Biochemist: The surface in question is a patch of strands and adjoining loops on the cell division inhibitor from Aureicoccus marinus. The binder is a nanobody, numbered sequentially along its chain.

Target: MTIYHIESRLYLPISVHEAWDFLSSPANLLKITPSKVKFSMLQPKEEGFYEGQVFVYQLSPLPGFTTRWVSEISTIKPKEYFIDIQLAGPYKLWHHQHQIHPVDEGVEIRDLVHYALPMGLLGKLAQSLFIKKQLLETFRYREDKLKGFFGSLAGHKSHLTIQPLKTNG

Starting nanobody: EVQLVESGGGLVQTGDSLRLSCAASGSDVSSDLVAWFRQAPGKQRELVARVMRDGSTKYADFAKVRFTISRDTAKQTVYLQMSSLRPEDTAVYYCAVIFRGQQYWGQGTQVTVSS

Computed backbone of the complex, before any changes:
Amino acid sequence: MTIYHIESRLYLPISVHEAWDFLSSPANLLKITPSKVKFSMLQPKEEGFYEGQVFVYQLSPLPGFTTRWVSEISTIKPKEYFIDIQLAGPYKLWHHQHQIHPVDEGVEIRDLVHYALPMGLLGKLAQSLFIKKQLLETFRYREDKLKGFFGSLAGHKSHLTIQPLKTNG
Amino acid sequence: EVQLVESGGGLVQTGDSLRLSCAASGSDVSSDLVAWFRQAPGKQRELVARVMRDGSTKYADFAKVRFTISRDTAKQTVYLQMSSLRPEDTAVYYCAVIFRGQQYWGQGTQVTVSS
């Protein structure tokens, strides 16, 4: 099973408190998610931000394929990080860490994702032709929206990569 | 349409046991996830336990030893067996399911544990 690693680093001229307040709000998460990802809120009682909280999306990981994606907030350490995992959806594995690190005059927003695709060779082909590109576009959109809301921190360069994770065998 | 009704709450003493039930209606309900949450006054809702279609479970730390989630497919009912209850377990307990990508909640049942 090939595991892929997404690493995104983005620098914003805001406090840790401001970053946490923004990222820990489901309404704000919608603002930084591309329009082709549908965020379903089933009832108004989806208030707060808590471990075990579930979000339902509609995704198009391949051209012509639309599927539902169910994620759970598995871990919350306030003002430091939270983790979401896939409970049901198109990936074989999905583990996303949202981290906030203080830096001089701002914060680093770090996203670390580990994911795996089903279907062996077909999964590897879909990765190289479609899925990697779609994920890069999603995280670039997220970066652009965050910079739009908060500005950019001078003297820092953002970073975004998707690479297979090497296994020592 | 899936509807959930919790029952089995009430006033109990410290150390007591209680079994909560969540009856699902809408027939032929096959769920990806079934969970119990609780919410005490002035606090955030928190996971108590969940079970997935494949049988895998997750329990909150406070529930790992004292509570057990189970499912009776013949009755379309999910249970939360609670033992060694403490005053800090006082809360409204909610049943939730994910079915066909939709999330459904019950109305909640009050559990009150007196000293």

Structural biologist: None of these nanobodies has been made or assayed, so structures and outcomes alike are computed. Each step mutates the best design so far, the template.

Biochemist: What's the likely effect of R50N, in the nanobody's CDR2?

Structural biologist: The starting template has no reliable pose, so Arg50's partners are unknown. Likely a loss in binding, with no trustworthy contacts to explain it.

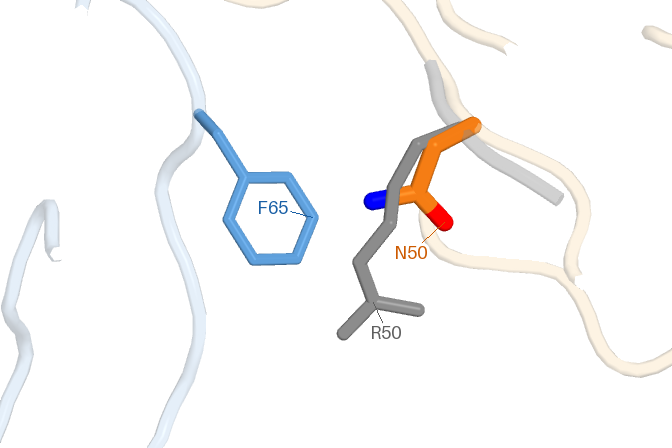
R50N near target Phe65, with the old binder overlaid on the new pose, the old side chain gray, the new orange and the target blue. The close-ups each come from a single predicted structure, whose polar contacts are dashed; the discussion ignores those that don't recur across predictions.

Biochemist: True or false: M52N+Q103V, in CDR2 and CDR3, would outperform the template.

Structural biologist: False, it is predicted to underperform. Contacts are uncertain before and after, and neither mutation can be blamed alone.

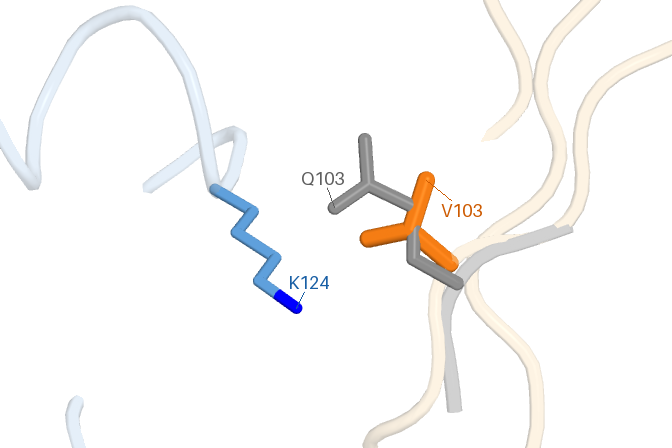
Q103V near target Lys124, with the binders overlaid.

Biochemist: Is G101L, which adds a side chain in CDR3, an improvement?

Structural biologist: No, it's predicted to be on par. The pose remains unsettled, and the template keeps glycine.

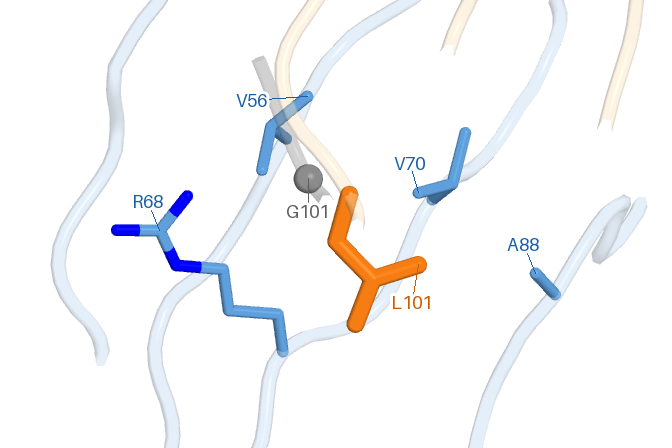
G101L with target Val56, Arg68, Val70 and Ala88.

Biochemist: Describe how I98Y, also in CDR3, binds compared with the template.

Structural biologist: More weakly, by prediction. Tyrosine is bulkier, but neither residue is placed well enough to show whether that matters.

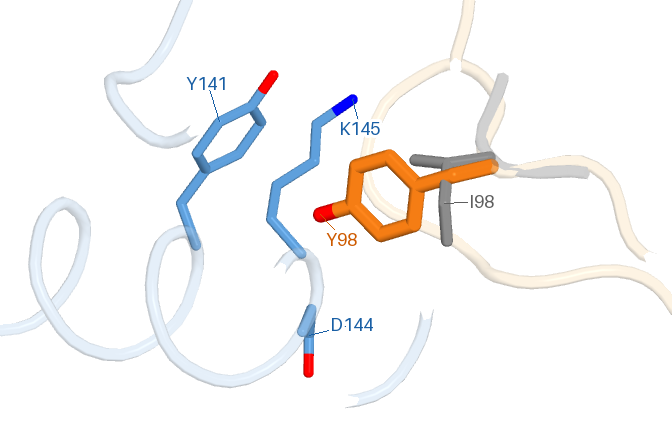
I98Y in overlay, with target Tyr141, Asp144 and Lys145.

Biochemist: What's the likely effect of Y104D, trading a CDR3 ring for a negative charge?

Structural biologist: Likely a loss in binding. Neither version has a dependable pose, so the cause is unclear.

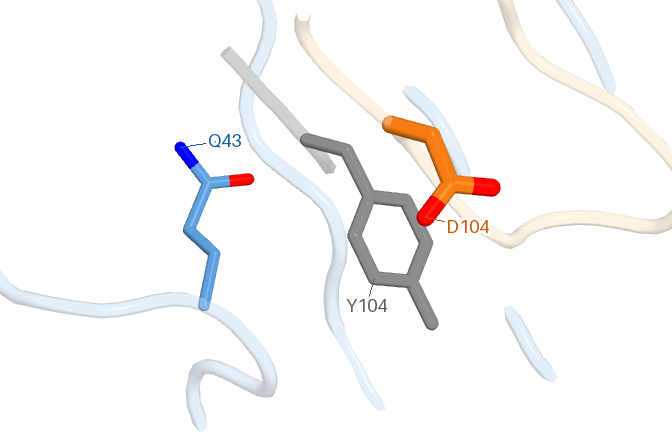
Y104D beside target Gln43.

Biochemist: True or false: K58E, a charge reversal in CDR2, would outperform the template.

Structural biologist: False, it is expected to do worse. No partner can be assigned to either residue.

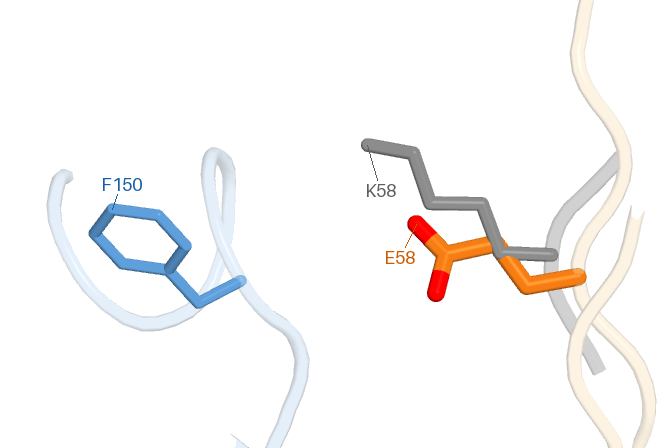
K58E in overlay, near target Phe150.

Biochemist: Is L33Y+I98P, in CDR1 and CDR3, an improvement?

Structural biologist: No, it's a predicted step backward, again without a secure pose. Proline might distort CDR3, but the two effects can't be separated.

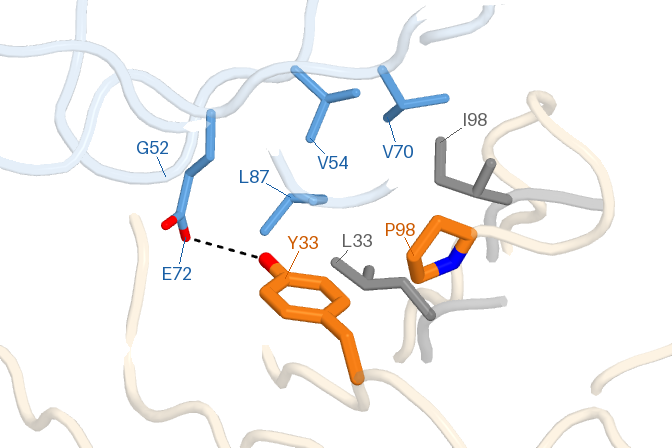
L33Y+I98P with target Gly52, Val54, Val70, Glu72 and Leu87.

Biochemist: Describe how M52D, which makes a hydrophobic CDR2 residue acidic, compares.

Structural biologist: It is modelled to bind more weakly, in too uncertain a position to say why. The starting design remains the template.

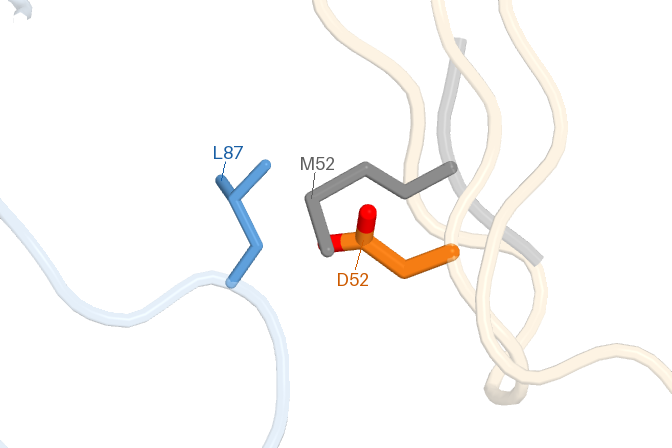
M52D beside target Leu87.

Biochemist: What's the likely effect of I98L, given that Ile98 has no known partner?

Structural biologist: Likely a gain in binding, and it becomes the template. A credible pose emerges, with Leu98 against target Val70. Leucine is as large and hydrophobic as isoleucine but branches farther from the backbone, so shape probably matters.

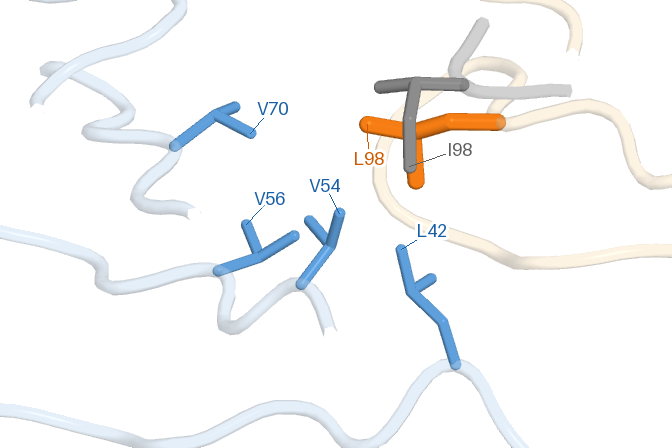
I98L with target Leu42, Val54, Val56 and Val70.

Biochemist: True or false: R50S would outperform this template.

Structural biologist: Here Arg50 forms a salt bridge with target Glu72. False, it is predicted to underperform. The nanobody sits differently, with Ser50 just grazing target Leu125 and Leu129. The charge pair may help hold the pose, which would also fit R50N.

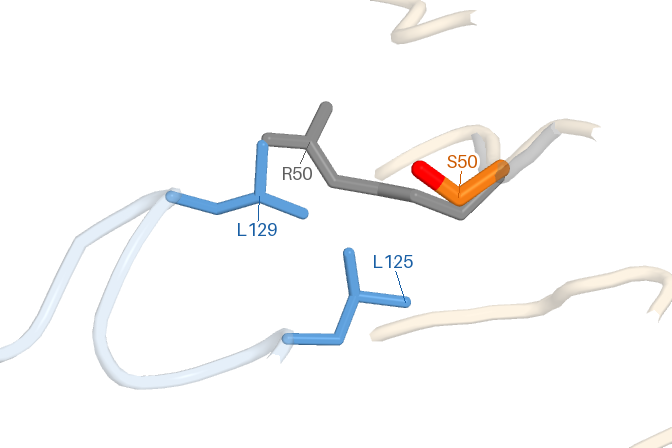
R50S in overlay, with target Leu125 and Leu129.

Biochemist: Is L33Y+G101F an improvement?

Structural biologist: Leu33 only brushes target Leu87, and Gly101 hardly reaches target Val56 and Arg68. Yes, it's a predicted improvement, and both mutations carry forward.

Tyr33 rests on target Val54 and Leu87. Phe101 lies against target Arg68, Val70 and Ala88, and makes a backbone hydrogen bond to that arginine, while nanobody Arg100 loses its own. As the pose shifts, Leu98 also reaches target Leu87, and Gln103 gains a backbone hydrogen bond to target Gln43. The rings plausibly cover this largely hydrophobic surface better, though neither earns the credit alone.

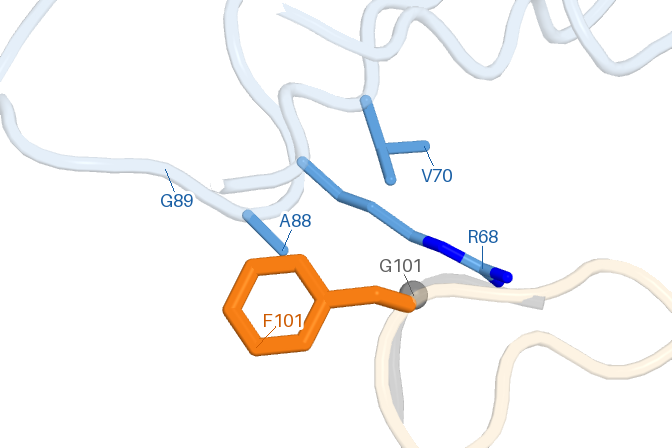
G101F in overlay, with target Arg68, Val70, Ala88 and Gly89.

Biochemist: Describe how L98S binds compared with the template.

Structural biologist: Leu98 nestles against target Val70 and Leu87. The variant is predicted to bind far more weakly, and it no longer has a convincing pose. Small, polar serine presumably can't replace that hydrophobic contact. Since tyrosine and isoleucine also trail leucine, fit seems to count as well as hydrophobicity.

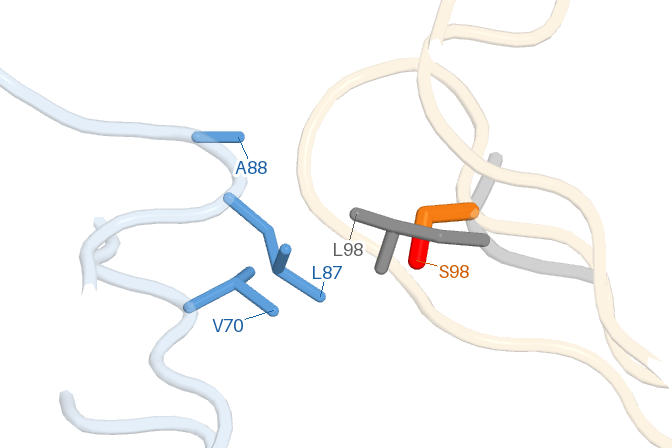
L98S with target Val70, Leu87 and Ala88.

Biochemist: What's the likely effect of Q103L?

Structural biologist: Gln103 leans on target Val54 and has that backbone bond to target Gln43. Likely a large gain in binding, and this becomes the template. Leu103 keeps both interactions, while Leu98 loses its contact with target Leu87, so the contacts alone don't explain the gain. Perhaps a nonpolar side chain suits the valine better than an amide does.

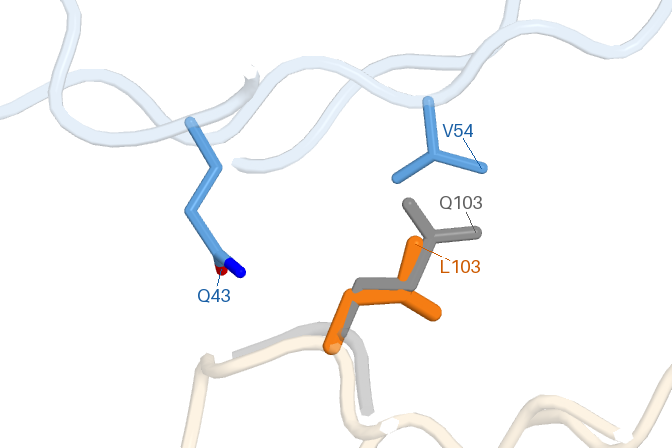
Q103L with target Gln43 and Val54.

Biochemist: True or false: Y33W+F101Y would outperform the template.

Structural biologist: Tyr33 covers target Val54 and Leu87, and Phe101 covers target Arg68, Val70 and Ala88. False, the two designs are predicted to tie, so the template stays.

The new rings keep those contacts, and Trp33 adds a hydrogen bond to target Glu72. Nanobody Lys58 gains a salt bridge with target Glu51, Leu98 regains target Leu87, and Met52 moves from that leucine to target Ile85. The added polar contacts may only repay the cost of shedding water.

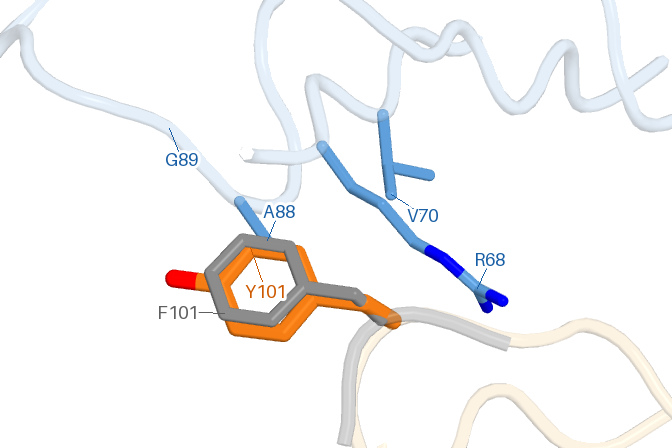
F101Y with target Arg68, Val70, Ala88 and Gly89.

Biochemist: Is R100F, in CDR3, an improvement?

Structural biologist: Arg100 makes only glancing contact with target Arg68. No, it's a predicted step backward. The pose changes, putting Phe100 on target Ala27, outside the patch. Another exposed ring may favor a competing placement.

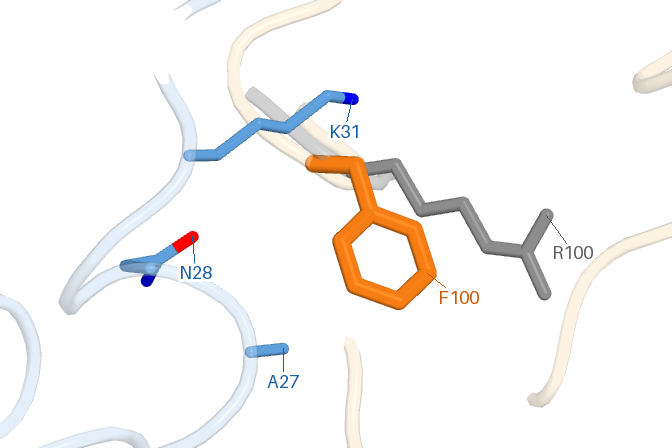
R100F in overlay, with target Ala27, Asn28 and Lys31.

Biochemist: Which design comes out best overall?

Structural biologist: L33Y+I98L+G101F+Q103L, which has a confidently modelled interface and is predicted to bind far better than the start.

Its sequence: EVQLVESGGGLVQTGDSLRLSCAASGSDVSSDYVAWFRQAPGKQRELVARVMRDGSTKYADFAKVRFTISRDTAKQTVYLQMSSLRPEDTAVYYCAVLFRFQLYWGQGTQVTVSS

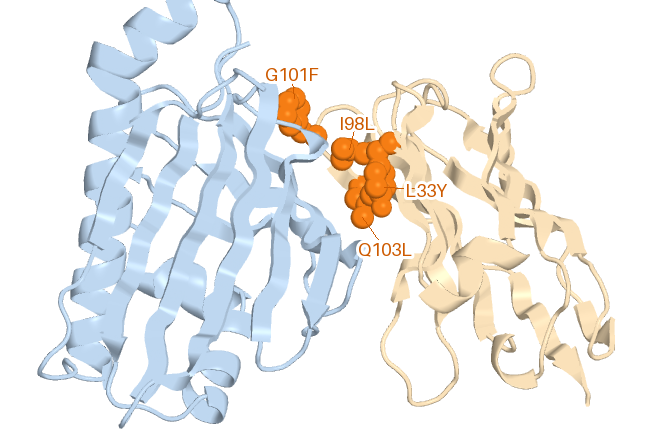
The whole complex, with the target pale blue, the nanobody pale orange and the side chains of L33Y+I98L+G101F+Q103L as orange spheres.

Biochemist: So what does this target want from a binder?

Structural biologist: The predictions favor hydrophobic cover for its strands. That means leucine at nanobody position 98 against target Val70, and leucine at 103 against target Val54, each supported by a single mutation. Aromatic rings at 33 and 101, supported only as a pair, extend the cover to target Leu87 and Ala88, and Met52 also meets that leucine.

Around this core, they favor Arg50 paired with target Glu72, and backbone hydrogen bonds from positions 101 and 103 to target Arg68 and Gln43. Lys58 bonds to the backbone of target Ser74. The framework makes contacts too, though no step probes them: Phe37, Gln44 and Arg45 gather on target Tyr50, and Leu47 meets target Gly52.

The predictions disfavor short polar residues at nanobody position 50, serine or tyrosine at 98, and phenylalanine at 100. Acidic residues at 52, 58 and 104 also fare worse, though that evidence comes from designs without a reliable pose.